The site on this bacterial carrier domain-containing protein poses a mixed chemical problem: acidic side chains, which are costly to strip of water, lie beside small polar groups and exposed hydrocarbon. Nothing here has been assayed; all structures and effects on binding are model predictions.

Target sequence: MSLNKKAIEAAIKARIVEIAAETGDDASELGVDEIIPATGLIDSTGLLELIAWYEKTYQIPLAQEEINIDNLGSLARMAEFVLRKKGLL

Starting minibinder, 67 residues in three helices: SADLQLVIKIVKRHRKKWVRKIREEPPGFSKREKREFIAEERKKMVVDIVEEFIENGLPSYIPLFLN

Here is the predicted structure of the unmutated complex.
Amino acid sequence: MSLNKKAIEAAIKARIVEIAAETGDDASELGVDEIIPATGLIDSTGLLELIAWYEKTYQIPLAQEEINIDNLGSLARMAEFVLRKKGLL
Amino acid sequence: SADLQLVIKIVKRHRKKWVRKIREEPPGFSKREKREFIAEERKKMVVDIVEEFIENGLPSYIPLFLN
Repeated sequence: MSLNKKAIEAAIKARIVEIAAETGDDASELGVDEIIPATGLIDSTGLLELIAWYEKTYQIPLAQEEINIDNLGSLARMAEFVLRKKGLL
Repeated sequence: SADLQLVIKIVKRHRKKWVRKIREEPPGFSKREKREFIAEERKKMVVDIVEEFIENGLPSYIPLFLN
């Protein structure tokens, strides 16, 4: 099991596609730099589901002040943040 | 934090109910009717979440869900 930016982006995107589909949206064309809340593909409850999954999956405890668009607002940013928290960047 | 974990737990429970209602929608809805049904059920879910946040001393988290 290796952690690299593209693999993390793909895993996060796969989870977003699942969450969006639950409420009738198709996230399959989500780009790595798109700001996820601005896309309308998932709502605020779905974003919270994603954050919970992300914290558990990568074993990175998140402080409330770390949960923001600069850190976590796109696939690229979320992948970068987890690598940074694990000391791999 | 303990508060954030409780928030996640509450929201996750209510979202599960919302998703289940979407899957059980009456047959024969058009695309437009389905989107309206999803949106209307979301409004009901948000009211329930807000009430539970207040009951649990979490009013500072309510703004996350007002949009």

Each trial changes the template, the best binder so far. Changes carry forward only when a variant becomes the new template.

## Trial 1

The changes are K to N at position 12 and Y to N at position 61, whose original residues contact target E49 and Q64, respectively. The variant scores below the template. N12 only grazes the target and N61 makes no lasting contact, suggesting that asparagine is too short at one or both sites.

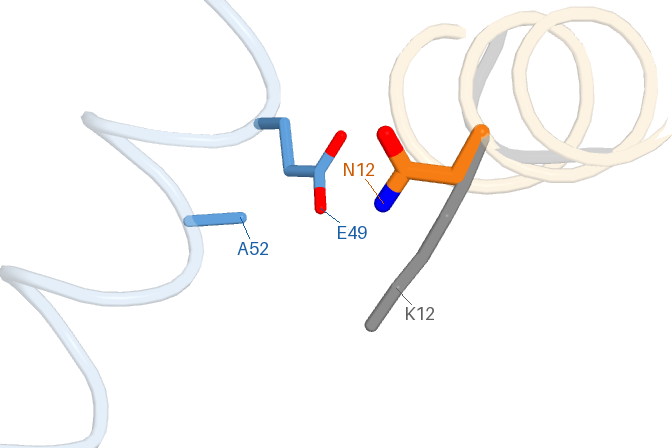
K to N at position 12, old side chain gray and new orange, with target E49 and A52 in blue. Here and below, any dashes link polar atoms that lie close in one sampled model; only those that persist from model to model count as bonds in the text.

## Trial 2

R to Y at position 15 replaces a helix 1 arginine that forms salt bridges with target E22 and D43 and hydrogen bonds with T45 and the I19 backbone. Predicted affinity is far lower. No reliable binding mode emerges, probably because a neutral ring cannot compensate the clustered acids.

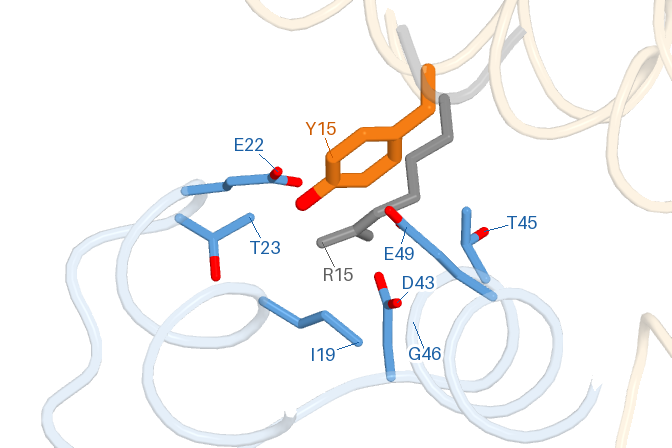
R to Y at position 15, with target E22, D43 and T45.

## Trial 3

I to Y at position 8 alters a helix 1 residue resting on target L48 and A52. This variant outperforms the template in silico and replaces it. Y8 lies against target I51, A52 and E55 and hydrogen-bonds to E55, while binder L4 gains contact with target L62 and I67. Tyrosine likely suits a nonpolar patch with an acidic rim.

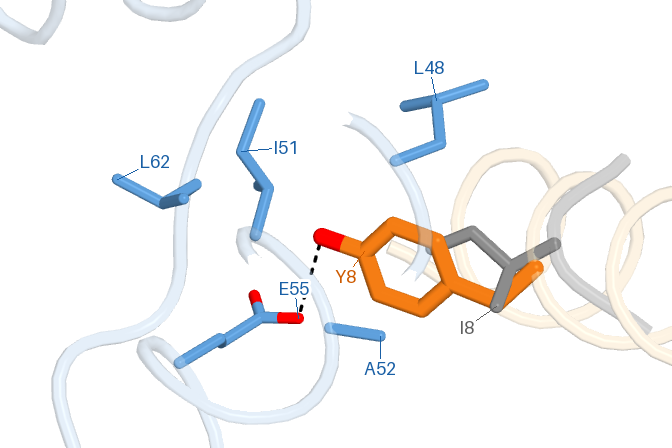
I to Y at position 8, with target I51, A52 and E55.

## Trial 4

R to E at position 15 accompanies R to K at position 35. The first arginine pairs with target E22 and D43, the second with D25. The changes are predicted to destabilize the complex greatly. The binder cannot be placed with confidence, plausibly because E15 faces like charges, although K35 may contribute.

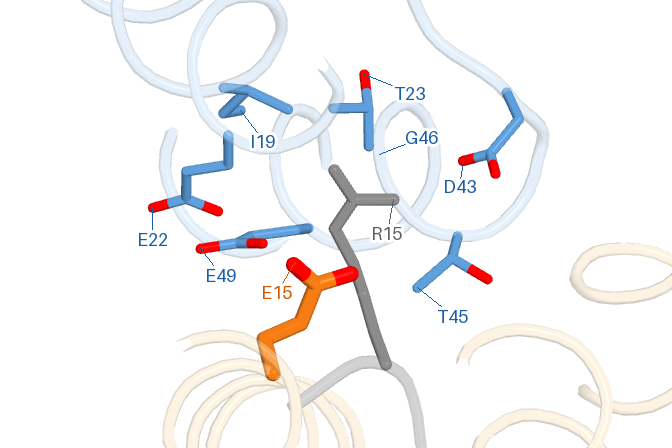
R to E at position 15, with target E22, D43 and E49.

## Trial 5

R to E at position 42 is combined with S to Y at position 60. R42, in helix 2, engages target D43 and S44, and the S60 backbone bonds to target Q64. The result scores far below the template. E42 sits near target D43, Y60 finds no steady partner, and binder R35 loses its salt bridge. Charge repulsion is a likely contributor.

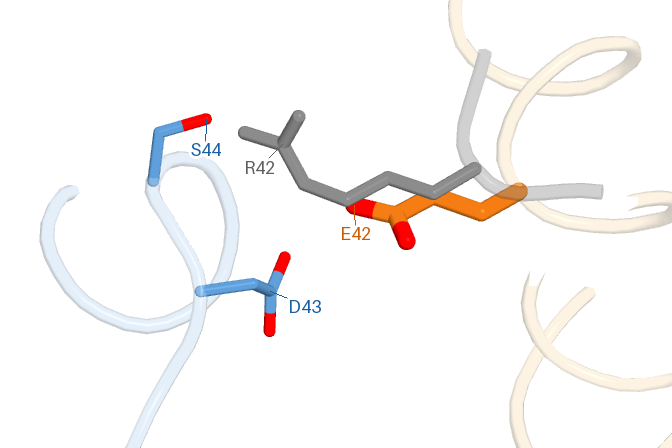
R to E at position 42, with target D43 and S44.

## Trial 6

The changes are W to R at position 18, which covers target T23 and D43, and F to H at position 65, which covers target S44, T45 and L48. Together they are predicted to be severely damaging. No dependable pose results, perhaps because nonpolar packing is reduced in two helices at once.

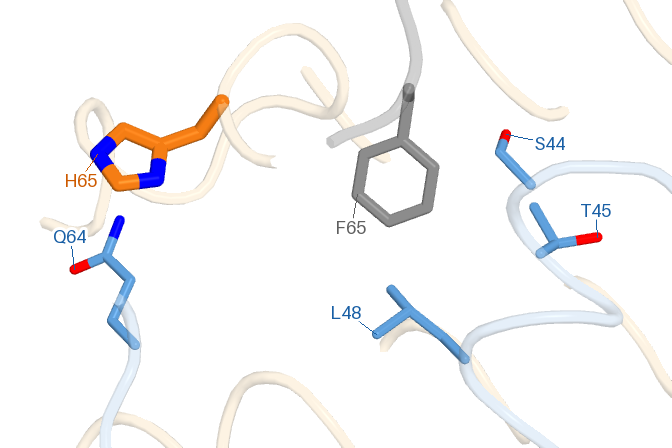
F to H at position 65, overlaid on the template's pose, with target S44, T45 and L48.

## Trial 7

W to K at position 18 and M to R at position 45 replace residues lying against target T23 and D43, and target T45, respectively. Predicted affinity is much lower. The binder's placement is uncertain, but added positive charge apparently cannot substitute for this packing, even on an acidic surface.

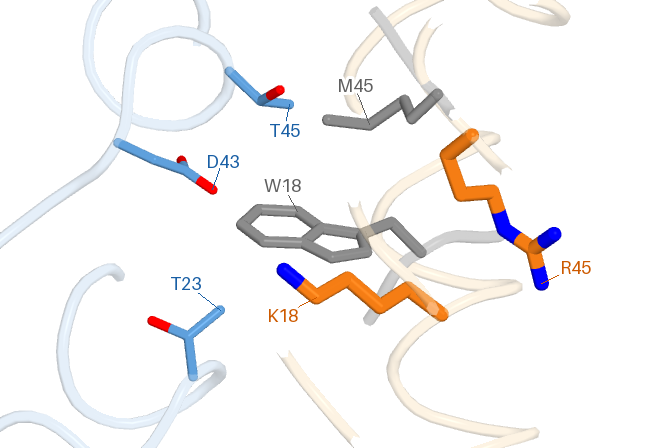
W to K at position 18 and M to R at position 45, with target T23, D43 and T45.

## Trial 8

S to V at position 1 joins Y to M at position 8. S1 brushes target L62, while Y8 spans target I51, A52 and E55. The variant underperforms in silico. V1 has no stable contact, and M8 keeps target I51 and A52 but misses E55, a loss that may explain the decline.

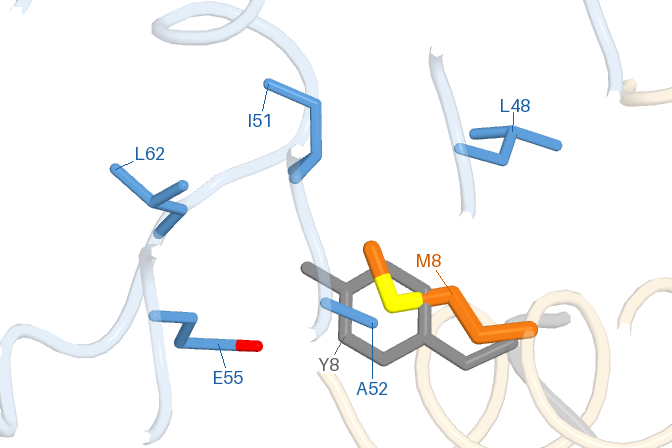
Y to M at position 8, with target I51, A52 and E55.

## Trial 9

R to D at position 15 and R to M at position 42 replace both arginines paired with target D43. The variant scores far below the template. It has no well-defined pose, consistent with removing two counter-charges and adding an acid.

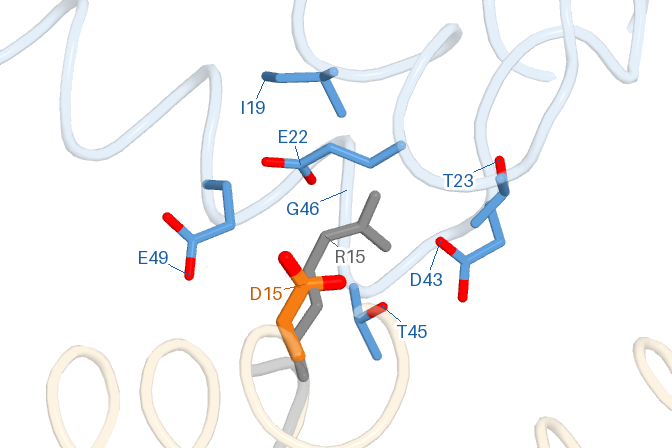
R to D at position 15, overlaid on the template's pose, with target E22 and D43.

## Trial 10

V to A at position 47 comes with L to R at position 64. V47 has no persistent target contact, and L64, in helix 3, leans on target L48. Predicted affinity is higher, and both changes enter the template. R64 hydrogen-bonds to the backbone of target Q64 and I67, while A47 stays off the interface. The new bonds may help, but so might an indirect effect of alanine on helix 2.

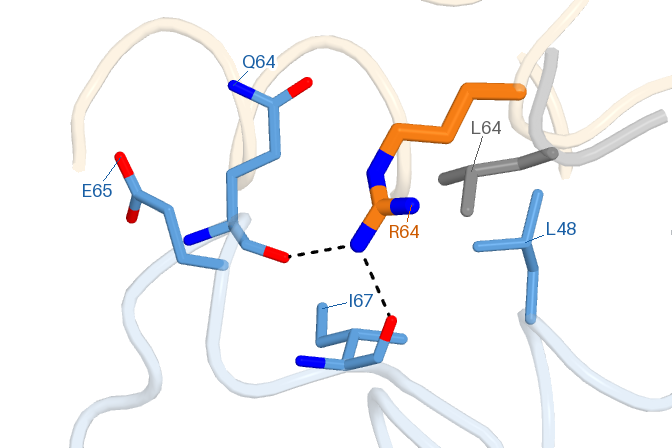
L to R at position 64, with target L48, Q64 and I67.

## Trial 11

The changes are K to I at position 12, which touches target E49, and F to V at position 65, which now meets target L48 and I67. The pair is predicted to stabilize the complex and joins the template. I12 still touches target E49, and V65 shifts to target T45, retaining a backbone bond to S44. Binder R15 gains a salt bridge with target E49, possibly because lysine no longer competes, though neither change is isolated.

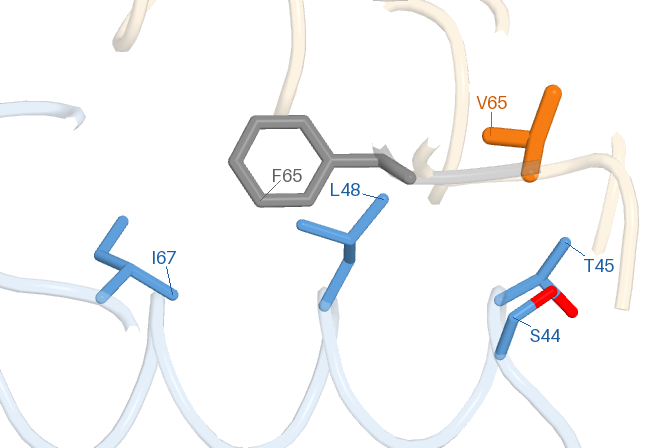
F to V at position 65, with target S44, T45, L48 and I67.

## Trial 12

S to V at position 1, near target L62, is paired with Y to N at position 8, which covers target I51, A52 and E55. Predicted affinity is lower. V1 makes no lasting contact and N8 reaches only target L48, so asparagine appears too small for this patch.

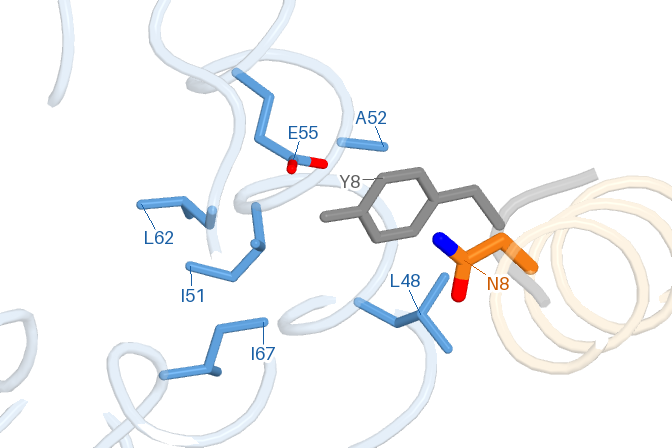
Y to N at position 8, with target L48, I51, A52 and E55.

## Trial 13

R to L at position 64 replaces a residue that touches target L48 and I67 and bonds to the Q64 and I67 backbone. The variant scores about level with the template, which is retained. L64 contacts only target L48, and the binder S60 backbone regains its bond to target Q64. The arginine's bonds therefore seem dispensable in this background.

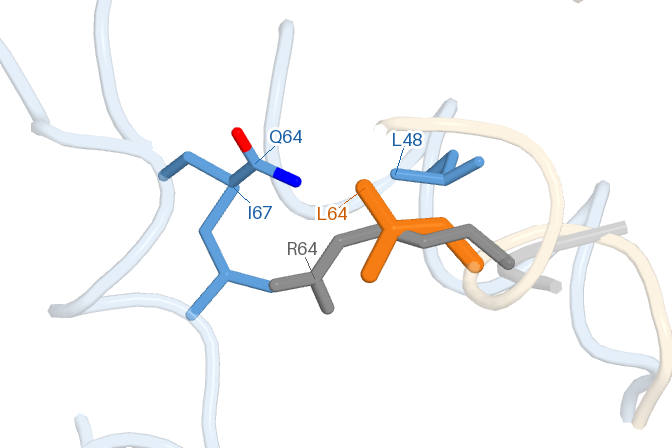
R to L at position 64, with target L48, Q64 and I67.

## Trial 14

R to T at position 15 accompanies R to V at position 64. R15 bridges target E22, D43 and E49, and R64 contacts target L48, Q64 and I67. The variant underperforms greatly in silico. No trustworthy pose is found; since position 64 tolerates leucine, losing R15 is the likelier cause.

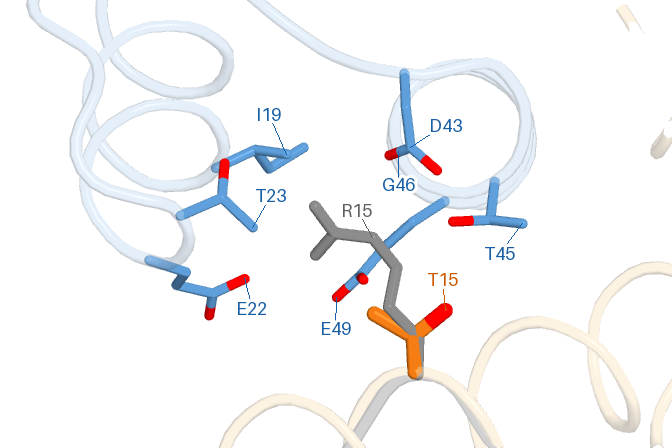
R to T at position 15, overlaid on the template's pose, with target E22, D43 and E49.

## Trial 15

N to L at position 67 alters the binder's last residue, which skims target S44. The change is predicted to be tolerated without clear gain, and the template stands. L67 only brushes target D43 and S44, probably too lightly to matter.

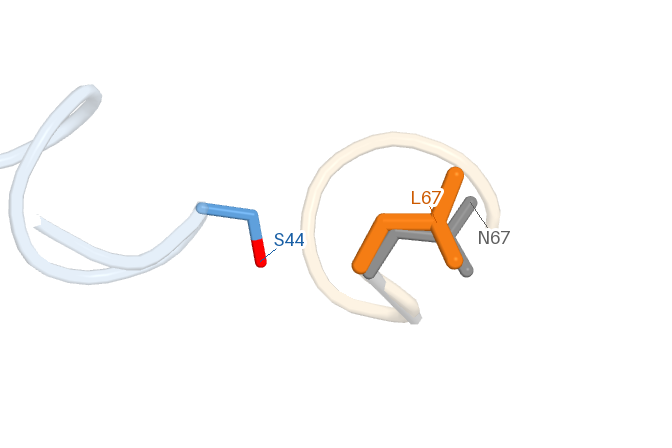
N to L at position 67, with target S44.

## Trial 16

R to H at position 64 replaces the side chain contacting target L48, Q64 and I67. Predicted affinity is essentially unchanged, and the template is kept. H64 rests on target I67, and the binder S60 backbone again bonds to target Q64, perhaps offsetting the lost contacts.

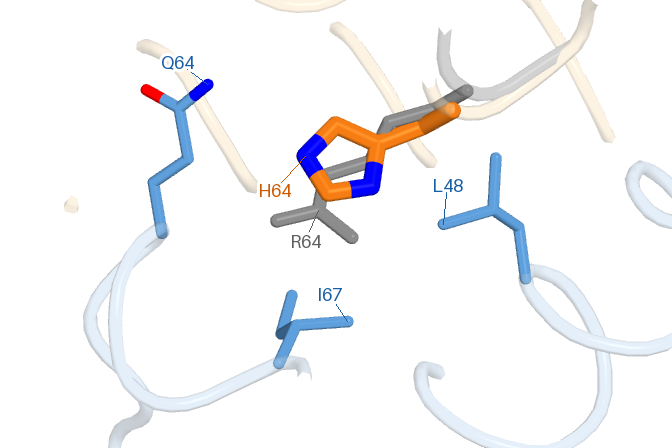
R to H at position 64, with target L48, Q64 and I67.

## Trial 17

R to D at position 42 and Y to A at position 61 replace the partners of target D43 and S44, and of target Q64, respectively. The combination is predicted to be highly damaging. The pose is unresolved; repulsion from target D43 and loss of the ring's packing could both contribute.

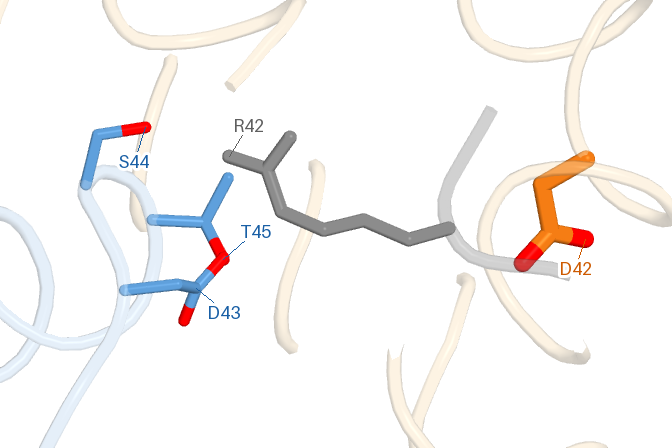
R to D at position 42, overlaid on the template's pose, with target D43 and S44.

## Trial 18

The changes are R to G at position 42, which engages target D43 and S44, and R to E at position 64, which meets target L48, Q64 and I67. The variant scores below the template. G42 loses steady contact and E64 retains only glancing ones. The missing salt bridge probably matters, although the acid may add its own cost.

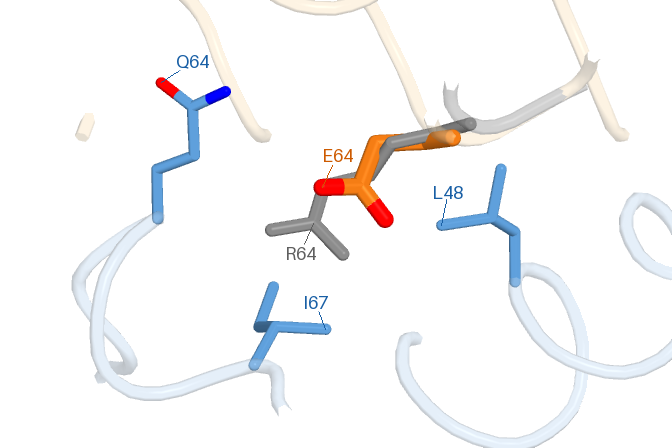
R to E at position 64, with target L48, Q64 and I67.

## Trial 19

R to T at position 15 and R to L at position 42 replace the arginines that converge on target D43. Predicted affinity is far lower. No convincing pose remains, presumably because neutral side chains leave the acidic cluster uncompensated.

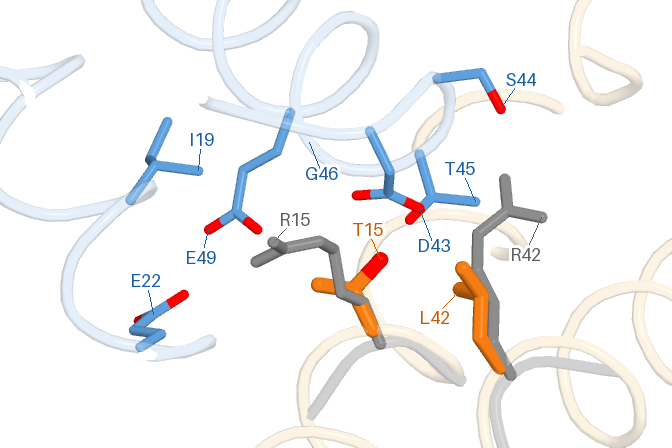
R to T at position 15 and R to L at position 42, overlaid on the template's pose, with target E22, D43 and E49.

## What the predictions favor

The best design, from trial 11, carries Y8, I12, A47, R64 and V65. It scores far above the start and has a confidently predicted interface.

Final sequence: SADLQLVYKIVIRHRKKWVRKIREEPPGFSKREKREFIAEERKKMVADIVEEFIENGLPSYIPRVLN

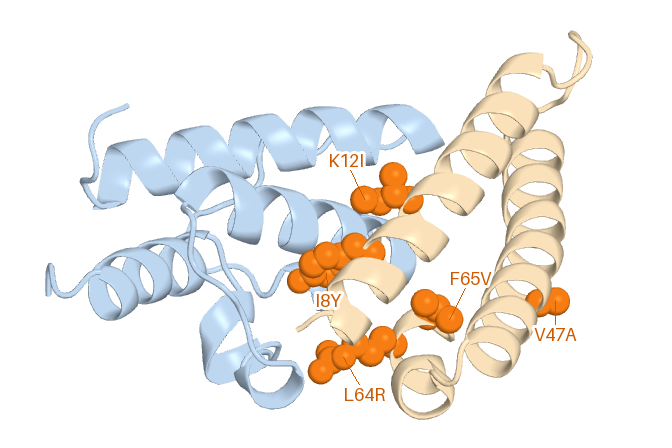
The final complex, target pale blue and binder pale orange, with side chains that differ from the start as orange spheres.

The predictions favor arginines at binder positions 15 and 42, both paired with target D43, with R15 also reaching target E22 and E49. Every variant lacking either scores lower, although only position 15 is changed alone. At binder position 8 they favor tyrosine, which covers target I51 and A52 and bonds to E55.

Around these anchors, paired changes suggest keeping bulky, uncharged side chains at binder positions 18, 45 and 61, against target T23, T45 and Q64, respectively. Binder I12 and V65 are predicted to be advantageous together. Position 64 accepts arginine, leucine or histidine, and position 67 asparagine or leucine. The predictions disfavor acids at binder positions 15 and 42, smaller side chains at position 8, and trading the nonpolar packing around the arginines for more positive charge.